The target is a putative quinol monooxygenase from the bacterium Acetobacter sicerae, and the sequence used here may be only one domain of it.

Target sequence: MSQIEVVAIVKVKPGKGDEAAAAMKACVVPSRAEATNHAYTPFRDLDAPETLVFIERWESRQALQDHLETSHFKNMAAILEPLLATPIEIHILQPV

The binder is an antibody Fv, a heavy-chain and a light-chain variable domain, and each chain is numbered straight through from its first residue.

Starting antibody: VH: EVQLQQSGPELVKPGASVKISCKASGYLGDLTYINWMKQSPEKSLEWIGEILTLNGKTTDNQKFKAKATLTVDKSSSTAYMQLKSLTSEDSAVYYCARADGFYWGQGTSVTVSS VL: DIVLTQSPASLAVSLGQRATISCRASESLLDFGINYLQWYQQKPGQPPKVLIYAASNLHSGVPARFSGSGSGTDFSLNIHPVEEDDIAMYFCQQALSKVHTFGGGTKLEIK

Backbone model:
């Protein structure tokens, strides 16, 4: 079993950082309640207030897929969509 | 500002297949779900299924699993729905939508007549 | 599948008055503090347009005379004051379960 680390980078339009942060924060508790989640935390870039980042750990690629199918993820993604300056970047990572 | 442009109306015979396109005006990101709905002439709405742009994974309404096949081509920002073995019961307006229904295409009318 | 029952099926309201449309779910739509219910308006020849998400949040650009309320299994859409532009079909939709479902619709007319 290989756990995976996930970094998701959310860049939003000027002035939309707080709105995006609120939507991301609302997704934390239900995501951490998924049995296969090991970490799920949103951050804001200290030097770029419209750049937000999720740092996540999941049990597997399938666990991430299952997370992307949840209502709480889809709700957050729908709220974020009009706020985005660029498409969300997702990086699925392993330790080096 | 995202717009979804669907392909034009289809008039087809029973037993045929059609492939409806749904093109986004901008780049589809990796974490976008494209949803598909059927609206019958009586105006009732049914959810057919959805497809994730990241990897083409679908979640299908079992009622439509044998009828509809969903695909997405990220390079062209276009989602597709193929309907097969058409009968008169498949005559409807079909919609694509994204962002959990915040943005809808204009609809594609499919008429199945003998 | 979660069944959504809308009432009434048809509603005629005088200009300036209040229209109230009900949506009842066969199972609770509340999960982790969020009600997964949306309201749509559909005018003839047009696709549905979202009015309300998460039961009570007004979508950007939607007039404040629209409001949503309720939680769990019982939800309402209110339009006050009703204007001529509000003649349309209205649908509720749930997105809590894997298979999304819609209410049967309510036709609003001005009398």
């Amino acid at each position: 079993m290989s756990q995976i680390e996930v970094v998701a980078i959310v860049k939003v339009k000027p002035g939309k950082g707080d709105e995006a942060a609120a939507a991301m924060k609302a997704c934390v508790v239900p995501s951490r309640a998924e049995a296969t989640n090991h970490a799920y935390t949103p951050f804001r870039d200290l030097d770029a207030p419209e750049t937000l980042v999720f740092i996540e750990r999941w049990e597997s690629r399938q666990a991430l897929q299952d997370h992307l199918e949840t209502s709480h993820f889809k709700n957050m993604a729908a709220i974020l969509e009009p706020l985005l300056a660029t498409p969300i970047e997702i990086h699925i990572l392993q330790p080096v | 500002e995202v717009q979804l442009q669907q392909s034009g109306p289809e008039l087809v015979k029973p037993g045929a297949s059609v492939k409806i396109s749904c093109k986004a005006s901008g780049y589809l990101g990796d974490l976008t779900y494209i949803n598909w709905m059927k609206q019958s002439p009586e105006k009732s709405l049914e959810w057919i299924g959805e497809i994730l742009t990241l990897n083409g994974k679908t979640t299908d309404n079992q009622k439509f699993k044998a009828k509809a096949t969903l695909t997405v081509d990220k390079s062209s920002s276009t989602a597709y729905m193929q309907l097969k073995s058409l009968t008169s019961e498949d005559s409807a307006v079909y919609y694509c939508a994204r962002a959990d229904g915040f943005y809808w295409g204009q609809g594609t009318s499919v008429t199945v007549s003998s | 599948d979660i069944v959504l029952t809308q009432s009434p099926a048809s509603l005629a309201v005088s200009l300036g008055q209040r229209a109230t449309i009900s949506c009842r779910a066969s199972e609770s739509l509340l999960d982790f503090g969020i009600n997964y219910l949306q309201w749509y308006q559909q005018k003839p020849g047009q696709p549905p347009k979202v009015l309300i998400y998460a039961a009570s949040n007004l979508h950007s650009g939607v007039p404040a005379r629209f409001s949503g309320s309720g939680s769990g299994t019982d939800f309402s859409l209110n339009i006050h004051p009703v204007e001529e532009d509000d003649i349309a079909m209205y649908f509720c939709q749930q997105a809590l379960s894997k298979v999304h479902t819609f209410g049967g619709g309510t036709k609003l007319e001005i009398k």

The site lies mostly on two helical stretches of the target, residues 26 to 33 and 65 to 82, with a loop at Pro87 and Ile88 and a strand residue, Ile90, beside them. It is a mixed surface. Leu68, Phe73, Ala78 and Ile79 offer greasy patches, while Glu69, Lys74 and Glu81 bring charge. In the starting model the heavy chain covers most of the second helical stretch, and the light chain reaches Val29, Pro30 and Ala33 as well as Ser71 to Asn75.

All structures and outcomes here are computed, not measured: a calculation judges whether each change strengthens, weakens or preserves binding, and whether any of these antibodies really binds is unknown. Each round tries one change on the best design so far, called the reference.

What does methionine do in place of heavy-chain Phe102, in the CDR-H3 loop?

Prediction: binding is stronger, and this becomes the new reference. Phe102 only grazes the target's Ala78, and Met102 has no lasting contact at all. Nearby, heavy-chain Asp100 now touches Ala78 where heavy-chain Ala99 did before. That is an exchange more than a gain, so the contacts don't really explain the improvement.

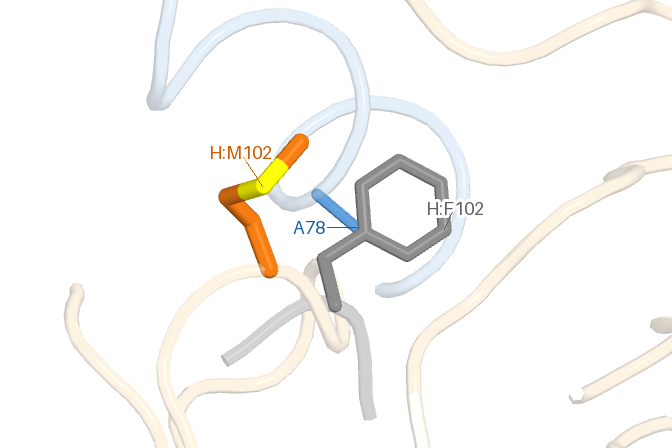
Methionine (orange) in place of heavy-chain Phe102 (gray), with the target's Ala78 in blue. Dashes in these pictures mark polar contacts in a single prediction; the description keeps to bonds found in a majority of the models.

Can heavy-chain Leu52, in CDR-H2, become tyrosine?

Prediction: the change is strongly deleterious, and the reference stays. Leu52 sits lightly against the target's Gln65 and Leu68. With Tyr52, the model no longer settles on a reliable placement. Tyrosine is larger and more polar than leucine, so the likely problem is fitting it into a space that suits a compact, greasy side chain.

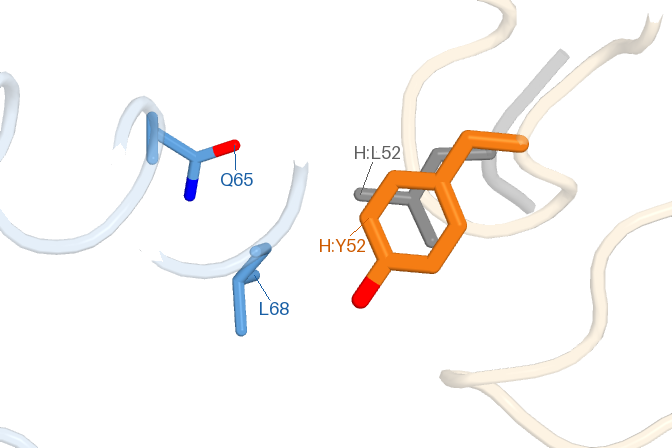
Tyrosine in place of heavy-chain Leu52, with the target's Gln65 and Leu68.

How about histidine in place of light-chain Tyr36, in CDR-L1?

Prediction: binding is much weaker, so the reference is kept. Tyr36 rests against the target's Ser71 and Asn75; His36 keeps Ser71 but loses Asn75. Histidine's ring is smaller and more polar, which probably leaves this part of the helix less well covered.

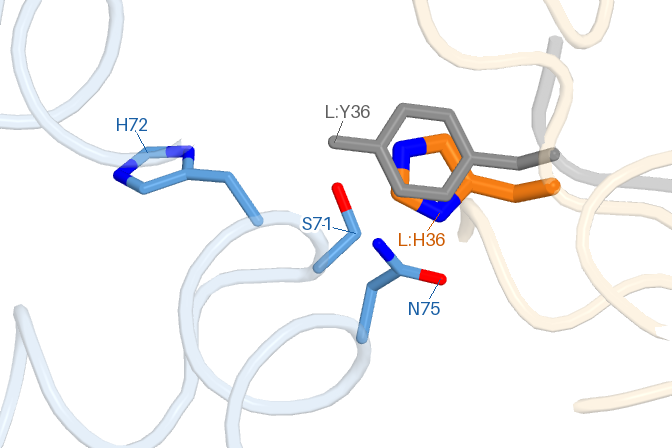
Histidine in place of light-chain Tyr36, with the target's Ser71, His72 and Asn75.

What follows from valine in place of heavy-chain Thr53, in CDR-H2?

Prediction: the change is strongly beneficial, and the design carrying it is the new reference. Neither Thr53 nor Val53 has a steady contact with the target. In CDR-H3, Ala99 regains the target's Ala78 and Asp100 lets go of it. Any benefit must therefore be indirect, and the contacts don't show how it arises.

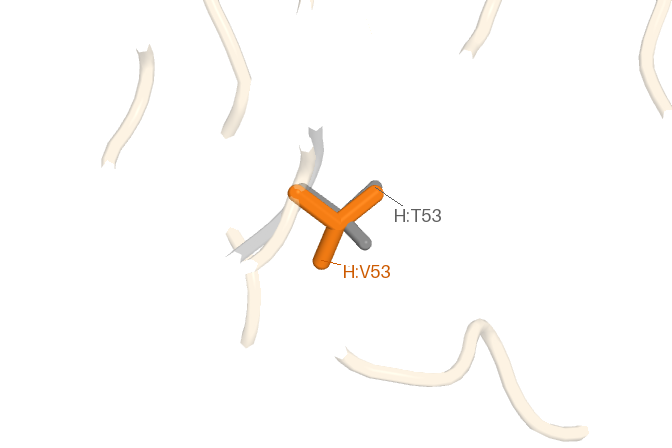
Valine in place of heavy-chain Thr53; no target residue is close enough to be drawn.

Does heavy-chain Glu50, in CDR-H2, need its charge, or will glutamine do?

Prediction: glutamine makes binding much weaker, and the reference is unchanged. Glu50 forms a salt bridge with the target's Lys74. Glutamine is close in size but neutral, so it cannot form that bridge, and the modelled complex loses its dependable pose. The missing charge is the likely reason.

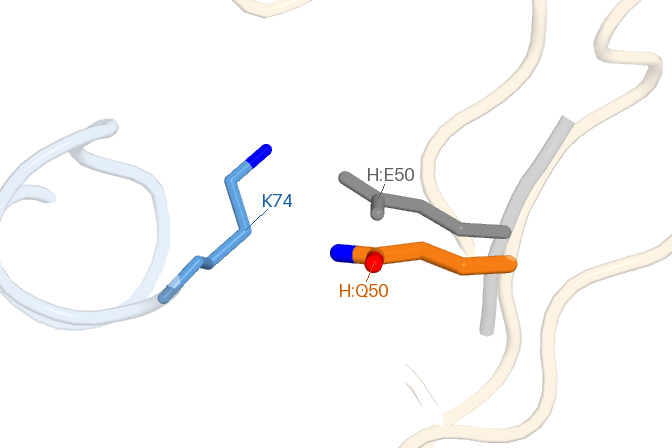
Glutamine in place of heavy-chain Glu50, laid onto the earlier design's pose, with the target's Lys74.

What if heavy-chain Ala99, in CDR-H3, becomes glutamate?

Prediction: this is strongly deleterious, and the reference stays. Ala99 nestles against the target's Ala78 and Glu81. Glu99 still meets both, but it sets one negative charge close to another at Glu81. Repulsion between the two acids is a plausible cause.

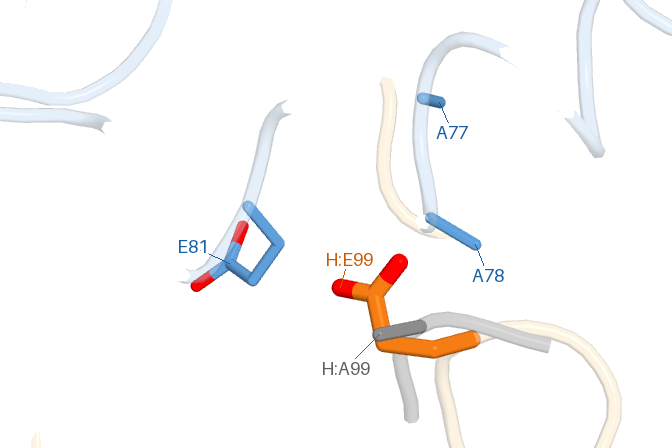
Glutamate in place of heavy-chain Ala99, with the target's Ala77, Ala78 and Glu81.

Would tyrosine serve in place of heavy-chain Thr32, in CDR-H1?

Prediction: binding is much weaker, and the reference holds. Thr32 makes only slight contact with the target's Glu81, and Tyr32 finds no stable partner. Around it, heavy-chain Ala99 loses Glu81 while Asp100 picks up Ala78. The much larger side chain may disturb its neighbours, though these small shifts hardly account for so large a drop.

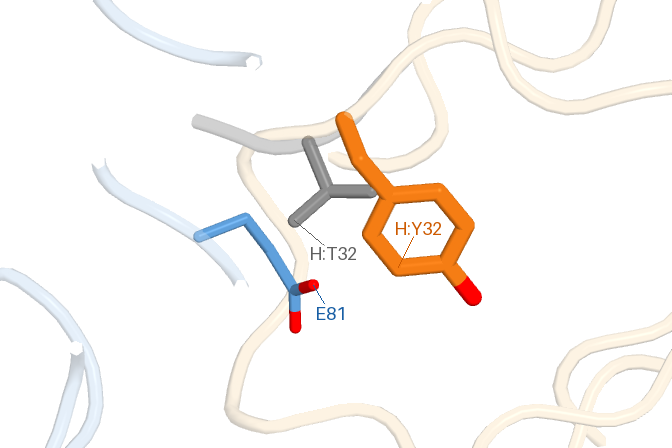
Tyrosine in place of heavy-chain Thr32, with the target's Glu81.

Is histidine a good swap for light-chain Leu96, in CDR-L3?

Prediction: the change is strongly deleterious and is not carried forward. Leu96 merely brushes the target's Ser71. In the new model the backbones of His96 and its neighbour Ala95 both hydrogen-bond to Ser71, which looks like a gain. The contacts therefore don't explain the result, and they show that extra hydrogen bonds need not mean stronger predicted binding.

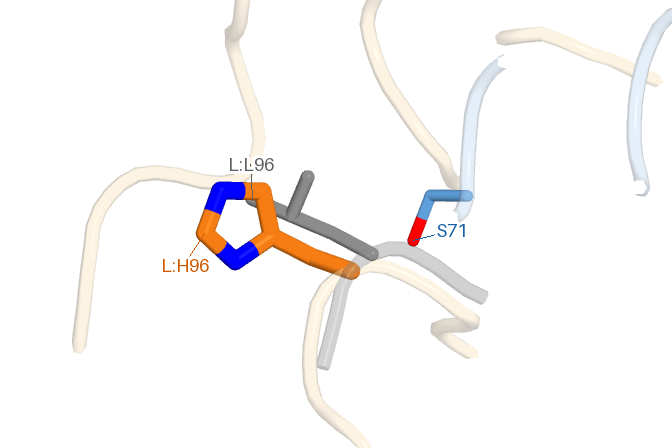
Histidine in place of light-chain Leu96, with the target's Ser71.

What does lysine do in place of heavy-chain Leu54, in CDR-H2?

Prediction: binding is much weaker, so the reference remains. Leu54 lies at the edge of the target's Leu68. Lys54 has no firm contact, and heavy-chain Ala99 loses Ala78 as well. A charged side chain is a poor match for greasy Leu68, which may be part of the reason.

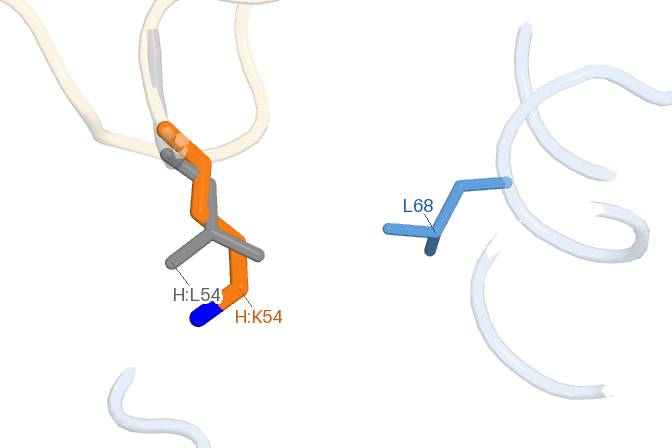
Lysine in place of heavy-chain Leu54, with the target's Leu68.

How much rests on heavy-chain Arg98, in CDR-H3, if glycine replaces it?

Prediction: the change is strongly deleterious, and the reference stays as it is. Arg98 leans on the target's Glu81 and forms a salt bridge with it. Gly98 has no side chain to do either. The whole pose moves, and light-chain Phe32 loses its contact with Val29. Losing the positive charge opposite Glu81 is the simplest explanation.

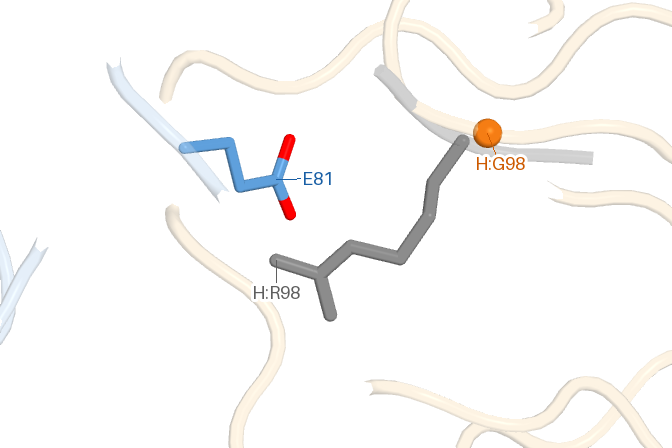
Glycine in place of heavy-chain Arg98, with the target's Glu81.

Back at heavy-chain Ala99: what about a large, uncharged tyrosine?

Prediction: binding is weaker, though the fall is smaller than with glutamate, and the reference is kept. Tyr99 touches the target's Ala77 and Ala78 but gives up Glu81. Since both glutamate and tyrosine do worse than alanine here, the position probably favours a small side chain, with a negative charge as an added burden.

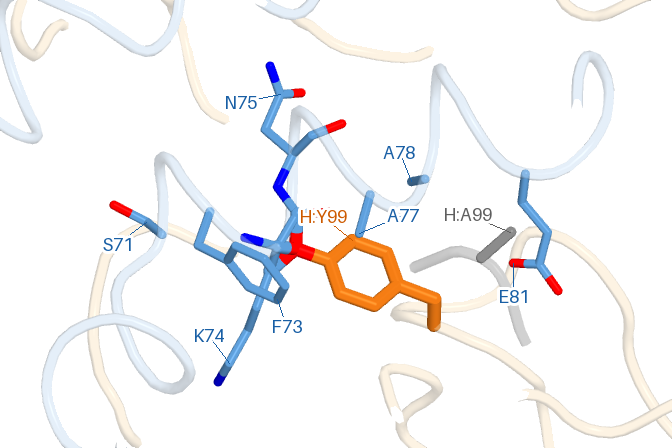
Tyrosine in place of heavy-chain Ala99, with the target's Ser71, Phe73, Lys74, Asn75, Ala77, Ala78 and Glu81.

Does heavy-chain Tyr27, in CDR-H1, do as well when phenylalanine takes its place?

Prediction: binding is weaker, and the reference does not change. Tyr27 packs against the target's Pro87, and Phe27 spreads further, onto Leu84 and Thr86 too. Other contacts with Glu81 and Ala78 appear. Yet heavy-chain Leu31 and Tyr33 both lose Leu68, and Ala99 loses Ala78. The local gain may cost more elsewhere than it brings.

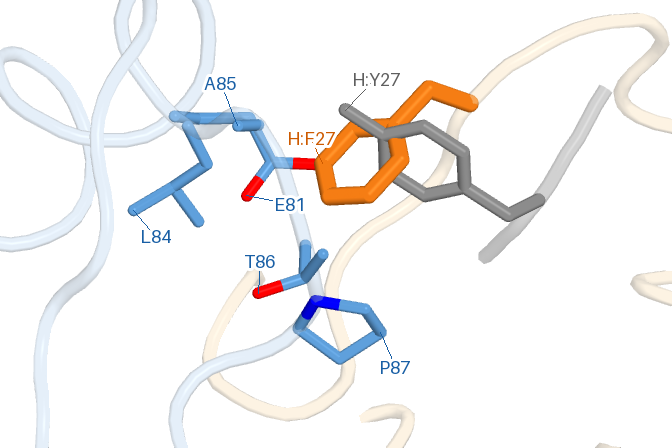
Phenylalanine in place of heavy-chain Tyr27, the old binder laid onto the new pose, with the target's Glu81, Leu84, Ala85, Thr86 and Pro87.

What happens when leucine replaces heavy-chain Asp100, in CDR-H3?

Prediction: the change is beneficial, and it sets the new reference. Asp100 has only faint contact with the target's Lys74 and Ala78. Leu100 packs against Asn75 and Ala78, and heavy-chain Tyr103 now reaches Glu81. A greasy side chain plausibly suits Ala78 better than a charged one.

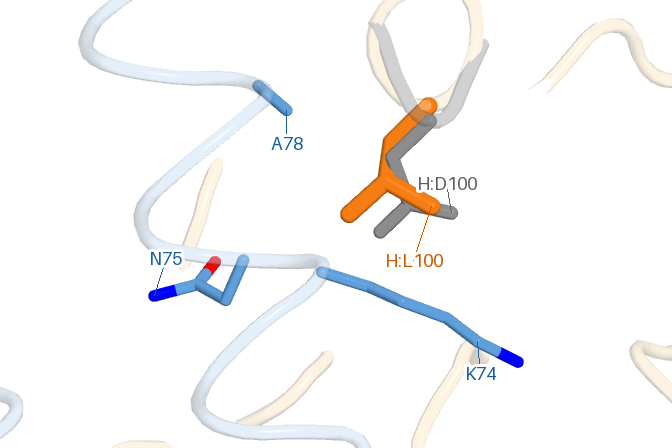
Leucine in place of heavy-chain Asp100, with the target's Lys74, Asn75 and Ala78.

Does that position need leucine, or is asparagine enough?

Prediction: asparagine is neutral, so the reference with Leu100 stays. Asn100 keeps the target's Ala78 but drops Asn75, and heavy-chain Met102 and Tyr103 lose their contacts with Ala78 and Glu81. Despite the thinner interface, predicted binding holds. As leucine and asparagine are both uncharged, losing aspartate's charge may matter more than gaining grease.

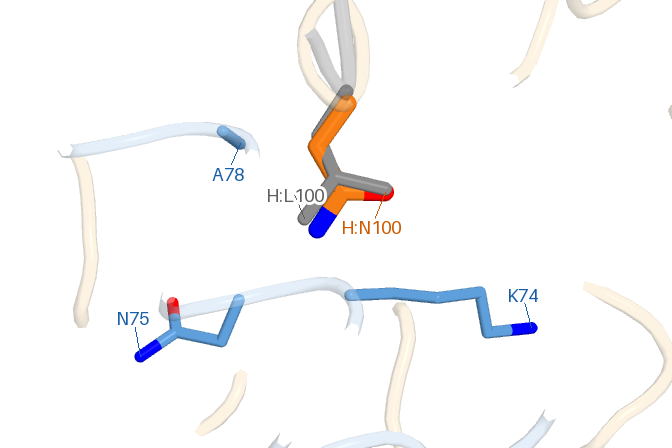
Asparagine in place of heavy-chain Leu100, with the target's Lys74, Asn75 and Ala78.

What does the hydroxyl of heavy-chain Tyr33, in CDR-H1, contribute? Phenylalanine tests it.

Prediction: binding is about the same, and the reference is retained. The side chain of Tyr33 hydrogen-bonds to the backbone of the target's Leu68 and packs on Leu68 and Lys74. Phe33 loses the hydrogen bond, keeps the packing and adds Glu69. The aromatic ring appears to do most of the work.

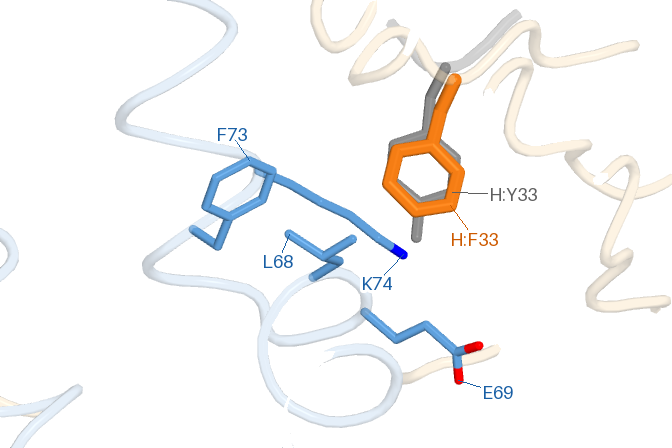
Phenylalanine in place of heavy-chain Tyr33, with the target's Leu68, Glu69, Phe73 and Lys74.

And heavy-chain Tyr27 again, this time as leucine?

Prediction: the change is neutral, and the reference stands. Leu27 only skims the target's Pro87, where Tyr27 packs firmly. That contact seems to carry little weight, which fits the earlier phenylalanine round, where extra packing here did not help.

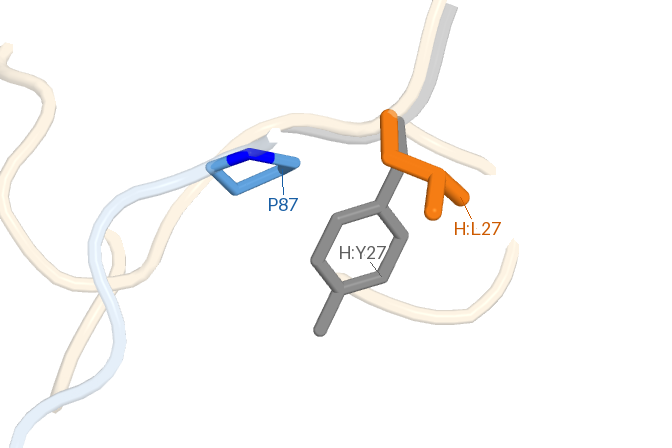
Leucine in place of heavy-chain Tyr27, with the target's Pro87.

Does light-chain Tyr36 need its hydroxyl, or does phenylalanine match it?

Prediction: binding is unchanged, and so is the reference. Phe36 keeps every contact Tyr36 has, with the target's Ser71, His72 and Asn75. Set beside the poor histidine result, this suggests that the position wants a large aromatic ring and can spare the hydroxyl.

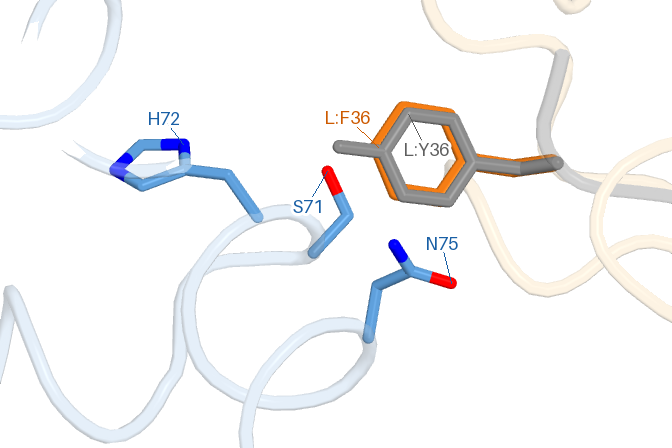
Phenylalanine in place of light-chain Tyr36, with the target's Ser71, His72 and Asn75.

The best design overall is therefore the one with three heavy-chain changes, Met102, Val53 and Leu100, and its predicted binding is far stronger than that of the starting antibody.

Final antibody: VH: EVQLQQSGPELVKPGASVKISCKASGYLGDLTYINWMKQSPEKSLEWIGEILVLNGKTTDNQKFKAKATLTVDKSSSTAYMQLKSLTSEDSAVYYCARALGMYWGQGTSVTVSS VL: DIVLTQSPASLAVSLGQRATISCRASESLLDFGINYLQWYQQKPGQPPKVLIYAASNLHSGVPARFSGSGSGTDFSLNIHPVEEDDIAMYFCQQALSKVHTFGGGTKLEIK

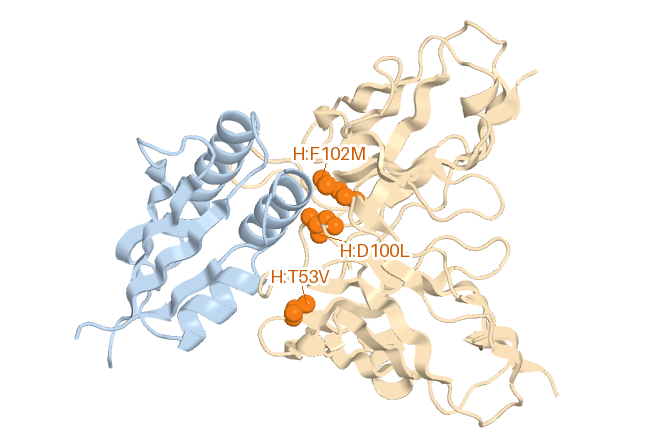
The whole final complex, target in pale blue and binder in pale orange, with the side chains that differ from the start as orange spheres.

What does this target want from a binder? The predictions favor opposite charges at two points: a heavy-chain acid at position 50 facing Lys74, and a heavy-chain arginine at 98 facing Glu81. Between them, CDR-H3 does best with a small alanine at 99, away from extra negative charge, and an uncharged residue at 100, where leucine and asparagine score alike. Near Leu68, heavy-chain 52 and 54 are best left as leucine; tyrosine at the first and lysine at the second are both predicted to be costly. Aromatic rings suit heavy-chain 33 and light-chain 36, with or without a hydroxyl. Heavy-chain 27 is more forgiving, since leucine is tolerated, though phenylalanine looked worse on an earlier reference.

Some lessons are less certain. Met102 and Val53 help in the model without clear contacts to explain them, and the harm from tyrosine at heavy-chain 32 and histidine at light-chain 96 is just as poorly explained. Heavy-chain Leu31, Asn55 and Lys57 and light-chain Phe32 and Tyr53 also touch the target in the final model, but no round changes them, so their importance remains open.